# Designing a two-helix minibinder against the tryptophan face of RsfS

A tryptophan on a helix near the end of the chain is the landmark of this site on ribosomal silencing factor RsfS, the target. It sits among leucines and phenylalanines, with acidic and arginine side chains around the rim. The binder is a 63-residue minibinder with two helices. All structures and all changes in binding described here are computed; none has been measured.

Target sequence: MTATDQALDALALAARAADSKGGDDLVALDVSGPLPFTDVFLLVSGNSERNVIAIADEIEDTLREAGVSTLRREGHSTGRWILLDFGDLVVHVFHPEDRLYYGLERLWLDCPAVPVAPLLAG

Starting binder sequence: MRKRRKLKRKYRDILWKAFTELQKDFLKLLAEVEDEEEYEALRELLYEAVKELIEKVEEAMEQ

The two are predicted to dock like this:
Amino acid sequence: MTATDQALDALALAARAADSKGGDDLVALDVSGPLPFTDVFLLVSGNSERNVIAIADEIEDTLREAGVSTLRREGHSTGRWILLDFGDLVVHVFHPEDRLYYGLERLWLDCPAVPVAPLLAG
Amino acid sequence: MRKRRKLKRKYRDILWKAFTELQKDFLKLLAEVEDEEEYEALRELLYEAVKELIEKVEEAMEQ
Repeated sequence: MTATDQALDALALAARAADSKGGDDLVALDVSGPLPFTDVFLLVSGNSERNVIAIADEIEDTLREAGVSTLRREGHSTGRWILLDFGDLVVHVFHPEDRLYYGLERLWLDCPAVPVAPLLAG
Repeated sequence: MRKRRKLKRKYRDILWKAFTELQKDFLKLLAEVEDEEEYEALRELLYEAVKELIEKVEEAMEQ
């Protein structure tokens, strides 16, 4: 199982939205092997609780304008670890302390990385 | 291989919720683990638990 073109299109939009709001340390993982309910995790760090919330809001707005609805949202009010479920894409927006504490990408280190830098070019 | 993504909305929601809770709990446990071998053993346990959860739900859907 591999990530679909639709998942990769959503990833590109989300990554650009995150970048536009100062998102840092963008990492994308193809989780379609172990998980049947989604294809890609996008991990993003904000620089503050307020910035984490702003990044999550921009991602939701950008994807909604492209016709991709948020199915589920968790943790939004905390600004520490916000989880956005778009179906084929799940976005994790972290405060830097929580990014380090949880080590989410270490948990999934066997999953292939999806290069993010090309998605931001152009 | 079968397209597990075509699991339907109610089963997907159940899996997503169970998975996110399991992942968060394991991440909290793993944050306390200093030994690399113990960390890897717990990480593998999570993978196995996730696989079992998925298999159980898929079996229920096929019946």

The landmark is target Trp108. Near it lie Leu104, Leu107, Phe37 and Phe41, while Asp85, Glu74, Asp39 and Asp110 supply negative charge and Arg72 and Arg106 positive charge. In the starting model, binder helix 1 runs across the greasy centre and helix 2 covers Leu107, Trp108 and Pro36. Each design below modifies the template, meaning the best design so far, and replaces it only by ranking higher.

## p.Leu15Ile, p.Tyr39Asp and p.Glu40Tyr

This design combines p.Leu15Ile on helix 1 with p.Tyr39Asp and p.Glu40Tyr at the start of helix 2. It ranks lower than the template. In the template, Leu15 packs against target Phe37 and Tyr39 lies on target Arg106, while Glu40 hardly meets Leu109. The new side chains cannot be placed reliably, so the contacts do not explain the result, and the three changes cannot be separated.

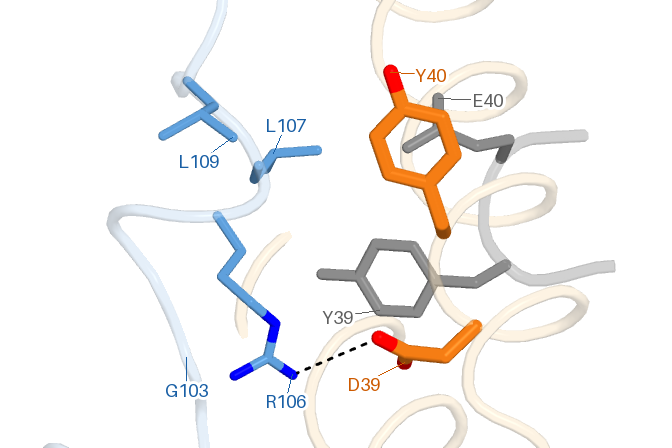
Close-up of p.Tyr39Asp and p.Glu40Tyr near target Arg106, Leu107 and Leu109, with the old side chains gray, the new ones orange and the target's residues blue. In every panel, a dashed line is a polar contact in that particular model; a bond that most other predictions lack is treated as absent in the text.

## p.Lys24Gln, p.Lys28Arg and p.Arg43Leu

Here p.Lys24Gln and p.Lys28Arg fall on helix 1 and p.Arg43Leu on helix 2. Predicted affinity decreases sharply. In the template, Lys24 forms a salt bridge with target Glu74, and Arg43 forms one with Asp110 while also hydrogen-bonding to the backbone of Leu107. Glutamine and leucine carry no charge to replace those pairings, which probably contributes, though the new pose is too uncertain to confirm it.

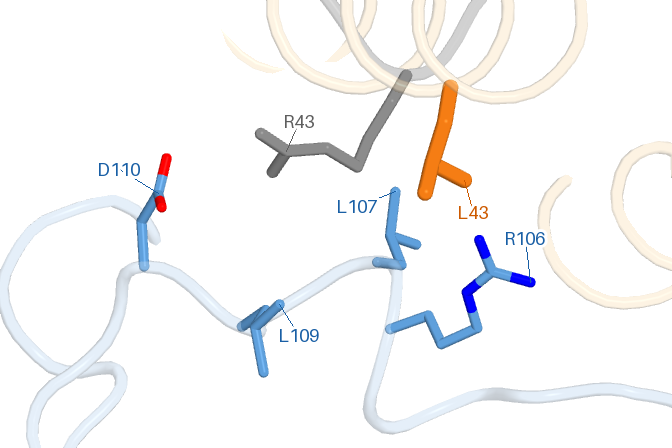
Close-up of p.Arg43Leu, with target Arg106, Leu107, Leu109 and Asp110.

## p.Arg12Lys and p.Phe19Trp

Both changes, p.Arg12Lys and p.Phe19Trp, are on helix 1. The modelled interface deteriorates. Arg12 had bridged target Asp85 and hydrogen-bonded to the backbone of Phe37 and Gly87; Lys12 keeps only its packing on Phe37. Phe19 had touched Leu35, Phe37, Phe41 and Trp108, but Trp19 retains just Leu35 and Trp108. The larger ring may fit this pocket less well, although either change could be responsible.

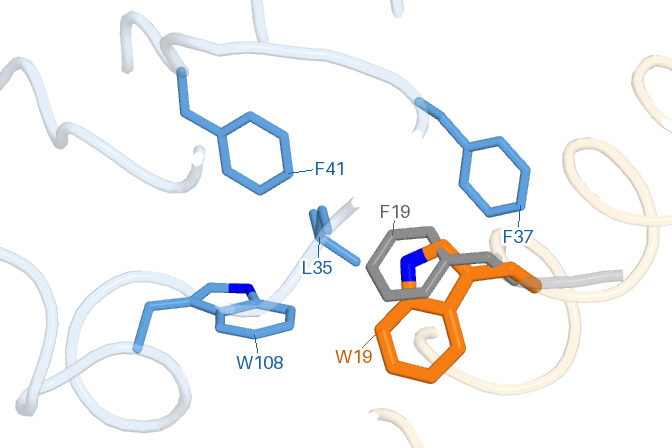
Close-up of p.Phe19Trp, with target Leu35, Phe37, Phe41 and Trp108.

## p.Leu15Glu

A single change, p.Leu15Glu, puts an acid in the middle of helix 1. The design is computed to be unfavorable relative to the template. Leu15 packs on target Phe37, whereas Glu15 keeps no lasting contact with the target; binder Tyr47 picks up Pro34 instead. A charged side chain is likely a poor partner for an aromatic ring, and here no other change shares the blame.

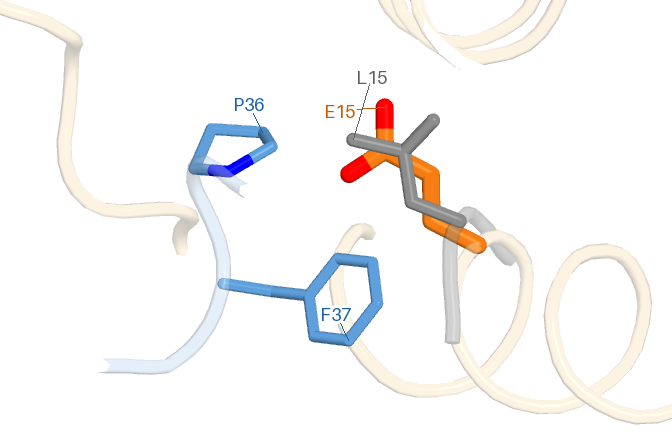
Close-up of p.Leu15Glu, with target Pro36 and Phe37.

## p.Phe19Ala and p.Arg43Trp

This design pairs p.Phe19Ala on helix 1 with p.Arg43Trp on helix 2. It ranks far lower. Alanine is too small to fill the space where Phe19 met Leu35, Phe37, Phe41 and Trp108, and tryptophan lacks the charge that Arg43 offers target Asp110. Both losses plausibly matter, but the model gives no dependable view of the new contacts and no way to divide the effect.

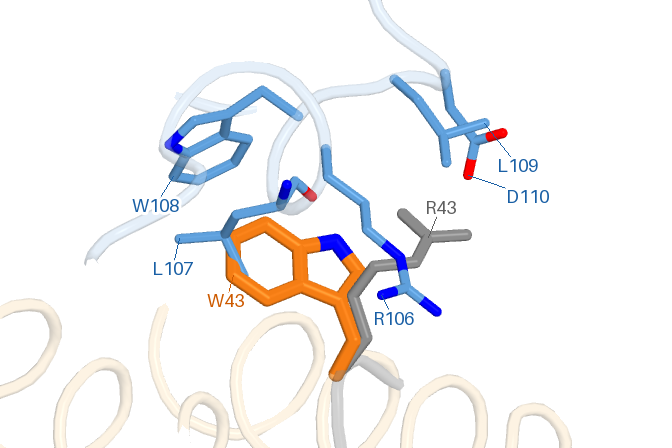
Close-up of p.Arg43Trp, laid onto the earlier design's pose, with target Arg106, Leu107, Trp108, Leu109 and Asp110.

## p.Tyr39Trp

The only change is p.Tyr39Trp, at the start of helix 2. It ranks about level with the template, which therefore stays in place. Tyr39 rests on target Arg106, and so does Trp39. One flat aromatic ring seems able to stand in for another beside this arginine.

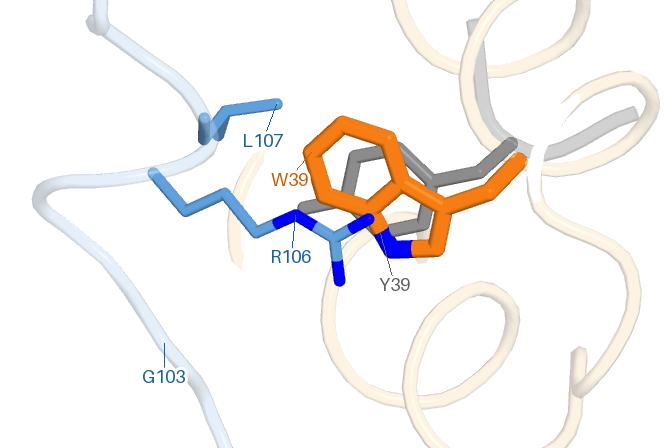
Close-up of p.Tyr39Trp, with target Gly103, Arg106 and Leu107.

## p.Lys28Trp, p.Glu32Val and p.Val50Leu

Two changes, p.Lys28Trp and p.Glu32Val, lie late in helix 1; p.Val50Leu is on helix 2. The design ranks lower, even though Trp28 gains packing and a hydrogen bond with target Tyr102. Val32 and Leu50 add little. Elsewhere, Arg12 loses its hydrogen bond to the Gly87 backbone, and Gln23 and Leu46 both come off Leu107. The local gain may be outweighed by these losses, but the responsible change is not identified.

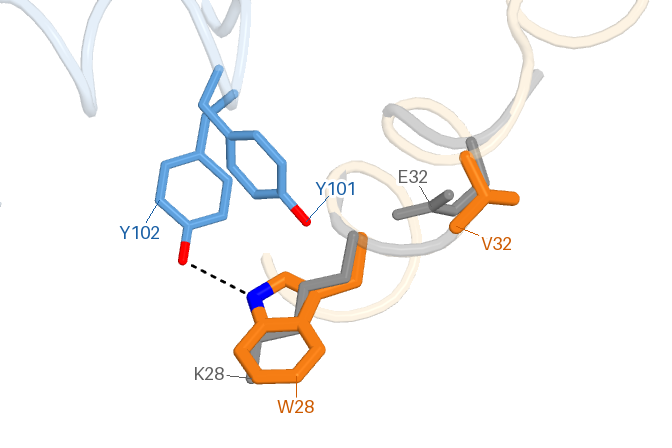
Close-up of p.Lys28Trp and p.Glu32Val, with target Tyr101 and Tyr102.

## p.Arg12Met and p.Phe19Trp

Helix 1 now carries p.Arg12Met together with p.Phe19Trp. Predicted affinity decreases. Methionine cannot form the salt bridge that Arg12 makes with target Asp85, a likely part of the cost. The positions of Met12 and Trp19 are not modelled with confidence, so their actual contacts remain unknown.

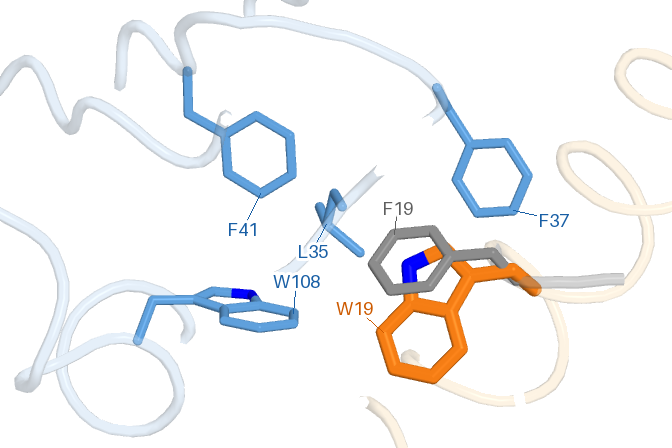
Close-up of p.Phe19Trp, with target Leu35, Phe37, Phe41 and Trp108.

## p.Tyr47Phe

One change is made on helix 2: p.Tyr47Phe, which removes a hydroxyl group. The modelled interface improves, and this design becomes the template. Tyr47 packs on target Trp108; Phe47 packs on both Trp108 and Leu107. The less polar ring probably suits these greasy neighbours better.

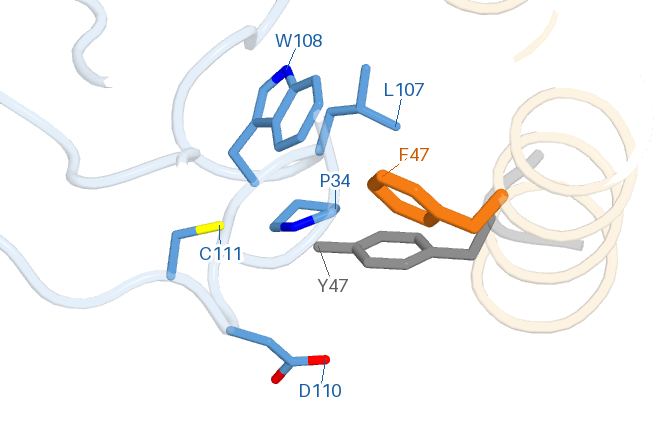
Close-up of p.Tyr47Phe, with target Pro34, Leu107, Trp108 and Asp110.

## p.Arg2Leu, p.Arg4Thr and p.Gln23Val

The changes p.Arg2Leu and p.Arg4Thr are in the leading loop, and p.Gln23Val is on helix 1. The design is computed to be highly unfavorable. Gln23 packs on target Leu104 and Leu107 and hydrogen-bonds to Trp108; Val23 has only a slight touch on Leu107. Valine cannot make that hydrogen bond, a plausible part of the loss. The loop arginines had little contact to lose, but their share is untested.

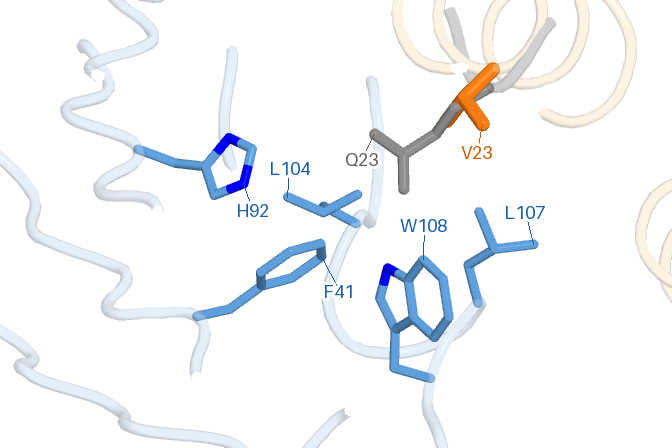
Close-up of p.Gln23Val, with target Phe41, Leu104, Leu107 and Trp108.

## p.Trp16Val, p.Leu30Gln and p.Leu46Phe

This design brings together p.Trp16Val and p.Leu30Gln on helix 1 and p.Leu46Phe on helix 2. It ranks far higher and becomes the template, keeping p.Tyr47Phe. Trp16 had spread over target Phe37, Arg72, Leu83, Asp85 and Val90, and Val16 keeps only Phe37. Phe46, by contrast, adds Trp108 to the Leu107 contact of Leu46. Gln30 still only grazes Leu107. The added aromatic packing may help, but the contacts do not show why losing the tryptophan is tolerated, or which change matters most.

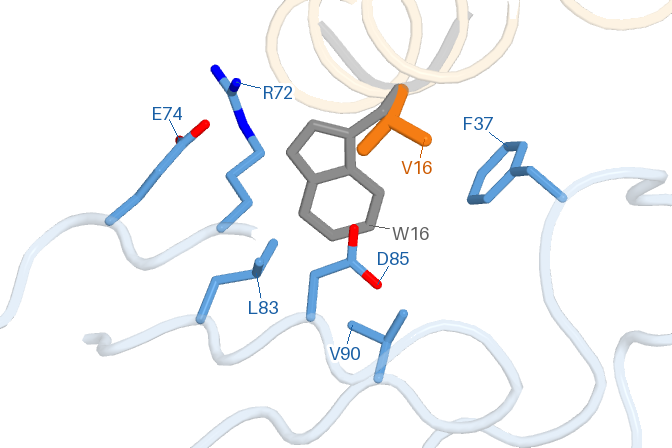
Close-up of p.Trp16Val, with target Phe37, Arg72, Glu74, Leu83, Asp85 and Val90.

## p.Lys17Met and p.Tyr39Lys

Next come p.Lys17Met on helix 1 and p.Tyr39Lys on helix 2. The design ranks lower. Met17 still packs on target Arg72, as Lys17 did. Tyr39 in this template both packs on Arg106 and hydrogen-bonds to the Leu107 backbone; Lys39 loses that bond and brings positive charge up to Arg106. Repulsion there is a likely contributor, although Lys24 gains a salt bridge with Glu74.

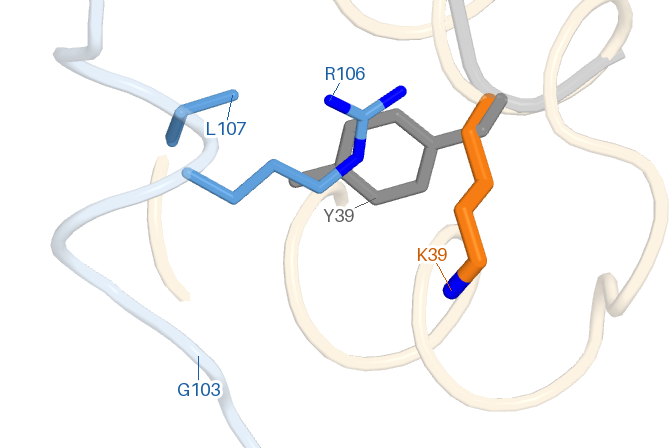
Close-up of p.Tyr39Lys, with target Gly103, Arg106 and Leu107.

## p.Leu30Gln followed by p.Gln30Glu

The template's Gln30, on helix 1, is changed alone: p.Gln30Glu. Predicted affinity is essentially unchanged, and the template stays. Both side chains make only marginal contact with target Leu107, so the added charge probably has little to act on. A salt bridge between binder Lys24 and target Glu74 appears without a visible benefit.

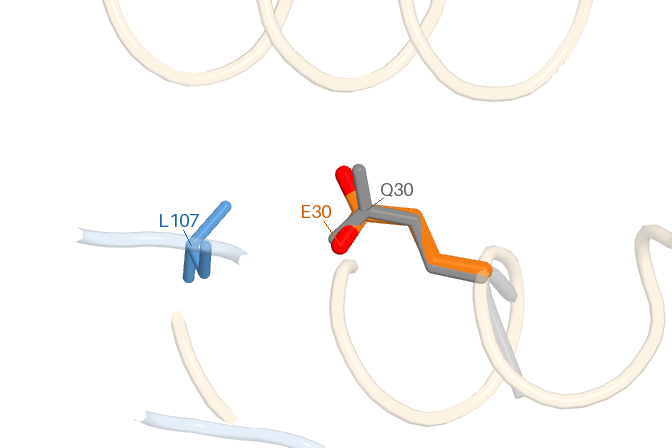
Close-up of p.Gln30Glu, with target Leu107.

## p.Phe19Leu and p.Ile54Val

Here p.Phe19Leu on helix 1 is joined by p.Ile54Val on helix 2. The modelled interface deteriorates badly. Leu19 holds on to target Leu35 and Phe37 but gives up Phe41 and Trp108, while Val54 packs on Pro36 just as Ile54 did. Leucine's smaller, non-aromatic side chain is the likelier weakness, though the pair was not split.

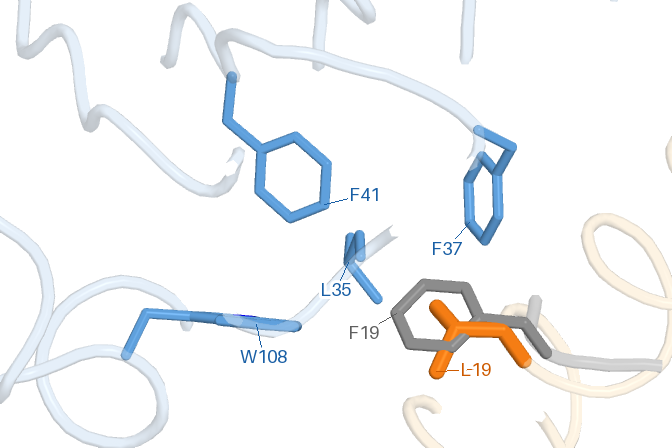
Close-up of p.Phe19Leu, with target Leu35, Phe37, Phe41 and Trp108.

## p.Arg12Lys

This time p.Arg12Lys, on helix 1, is the sole change. The design ranks lower. Lys12 still packs on target Phe37, but the salt bridge with Asp85 and the hydrogen bonds to the backbone of Phe37 and Gly87 are gone. Positive charge alone therefore seems insufficient; arginine's larger polar group can serve several partners.

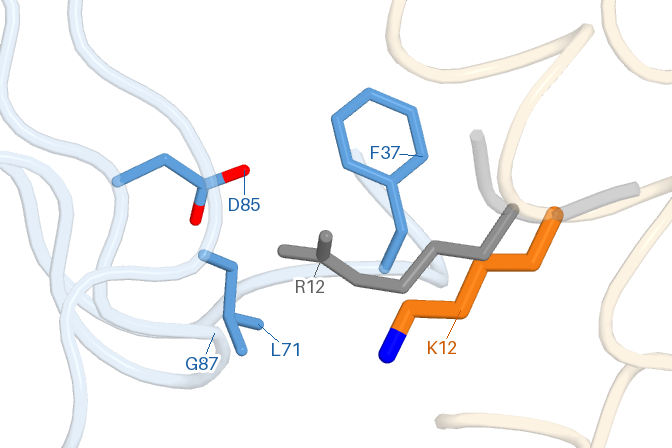
Close-up of p.Arg12Lys, with target Phe37, Leu71, Asp85 and Gly87.

## p.Ala31Glu, p.Tyr39Lys and p.Phe47Ala

The change p.Ala31Glu is on helix 1, with p.Tyr39Lys and p.Phe47Ala on helix 2. Predicted affinity decreases strongly. Glu31 still packs on target Tyr101, but Ala47 loses Leu107 and Trp108, and Lys39 sits near like-charged Arg106. Arg43 also loses its partners Asp110 and Leu107. Alanine's small size probably hurts, but the damage cannot be assigned to one change.

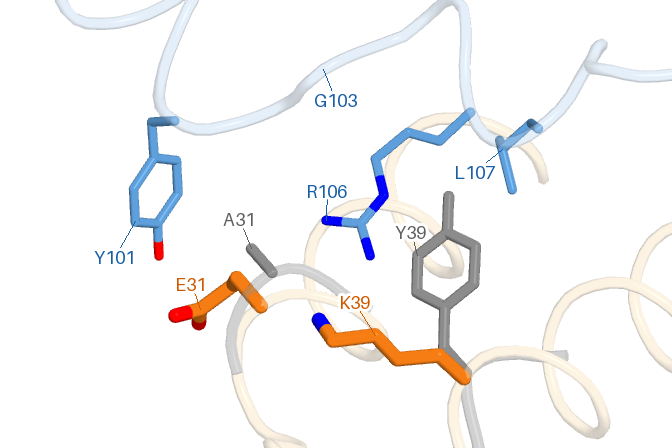
Close-up of p.Tyr39Lys and p.Ala31Glu, with target Tyr101, Arg106 and Leu107.

## p.Thr20Ile and p.Glu58Phe

This design joins p.Thr20Ile on helix 1 to p.Glu58Phe near the end of helix 2. It is computed to be favorable and becomes the template. Thr20 made only fleeting contact with target Glu74 and Leu83, whereas Ile20 packs on Leu83. Phe58 likewise packs on Pro36, which Glu58 scarcely reached. Greater nonpolar contact is a reasonable explanation, with the two contributions unseparated.

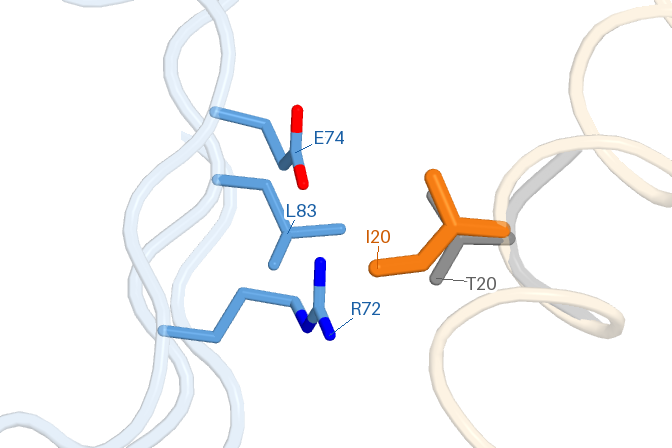
Close-up of p.Thr20Ile, with target Arg72, Glu74 and Leu83.

## The best design overall

That last design is the best overall, and ranks far higher than the starting one. It carries p.Trp16Val, p.Thr20Ile, p.Leu30Gln, p.Leu46Phe, p.Tyr47Phe and p.Glu58Phe.

Final binder sequence: MRKRRKLKRKYRDILVKAFIELQKDFLKLQAEVEDEEEYEALRELFFEAVKELIEKVFEAMEQ

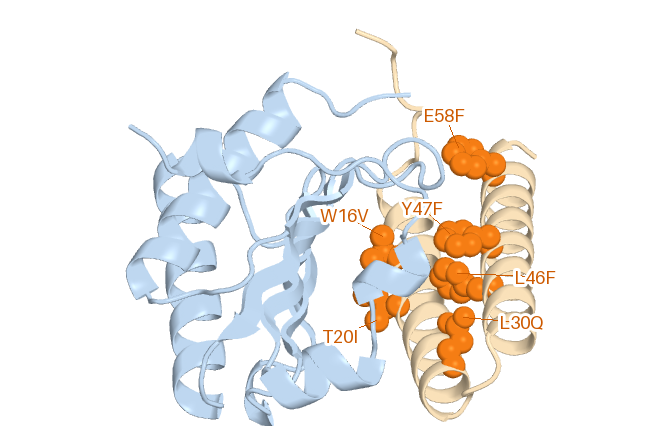
The whole final complex, with the target pale blue, the binder pale orange and the side chains that differ from the start as orange spheres.

## What this target wants from a binder

The predictions favor a greasy centre held by charged and polar contacts at its edge. On helix 1, position 15 favors a nonpolar side chain against target Phe37; glutamate alone is unfavorable there. Position 19 appears to want phenylalanine: alanine, leucine and tryptophan all accompany losses, though always beside another change. On helix 2, phenylalanine at 47 is favored over tyrosine against Leu107 and Trp108, while Phe46, Ile20 and Phe58 are promising but were tested only in combinations.

At the edge, Arg12 has the clearest support, since even lysine ranks lower. Arg43, facing Asp110, and Gln23, facing Trp108, look worth keeping, with less certainty because their replacements came in groups. Position 39 accepts tyrosine or tryptophan beside Arg106; lysine and aspartate appear only in designs that rank lower. Position 30 tolerates glutamine or glutamate equally.

The predictions advise against burying charge beside Phe37, trimming the aromatic side chains around Trp108, or placing positive charge by Arg106. They also caution that a new contact, such as Trp28 on Tyr102, does not guarantee a better design.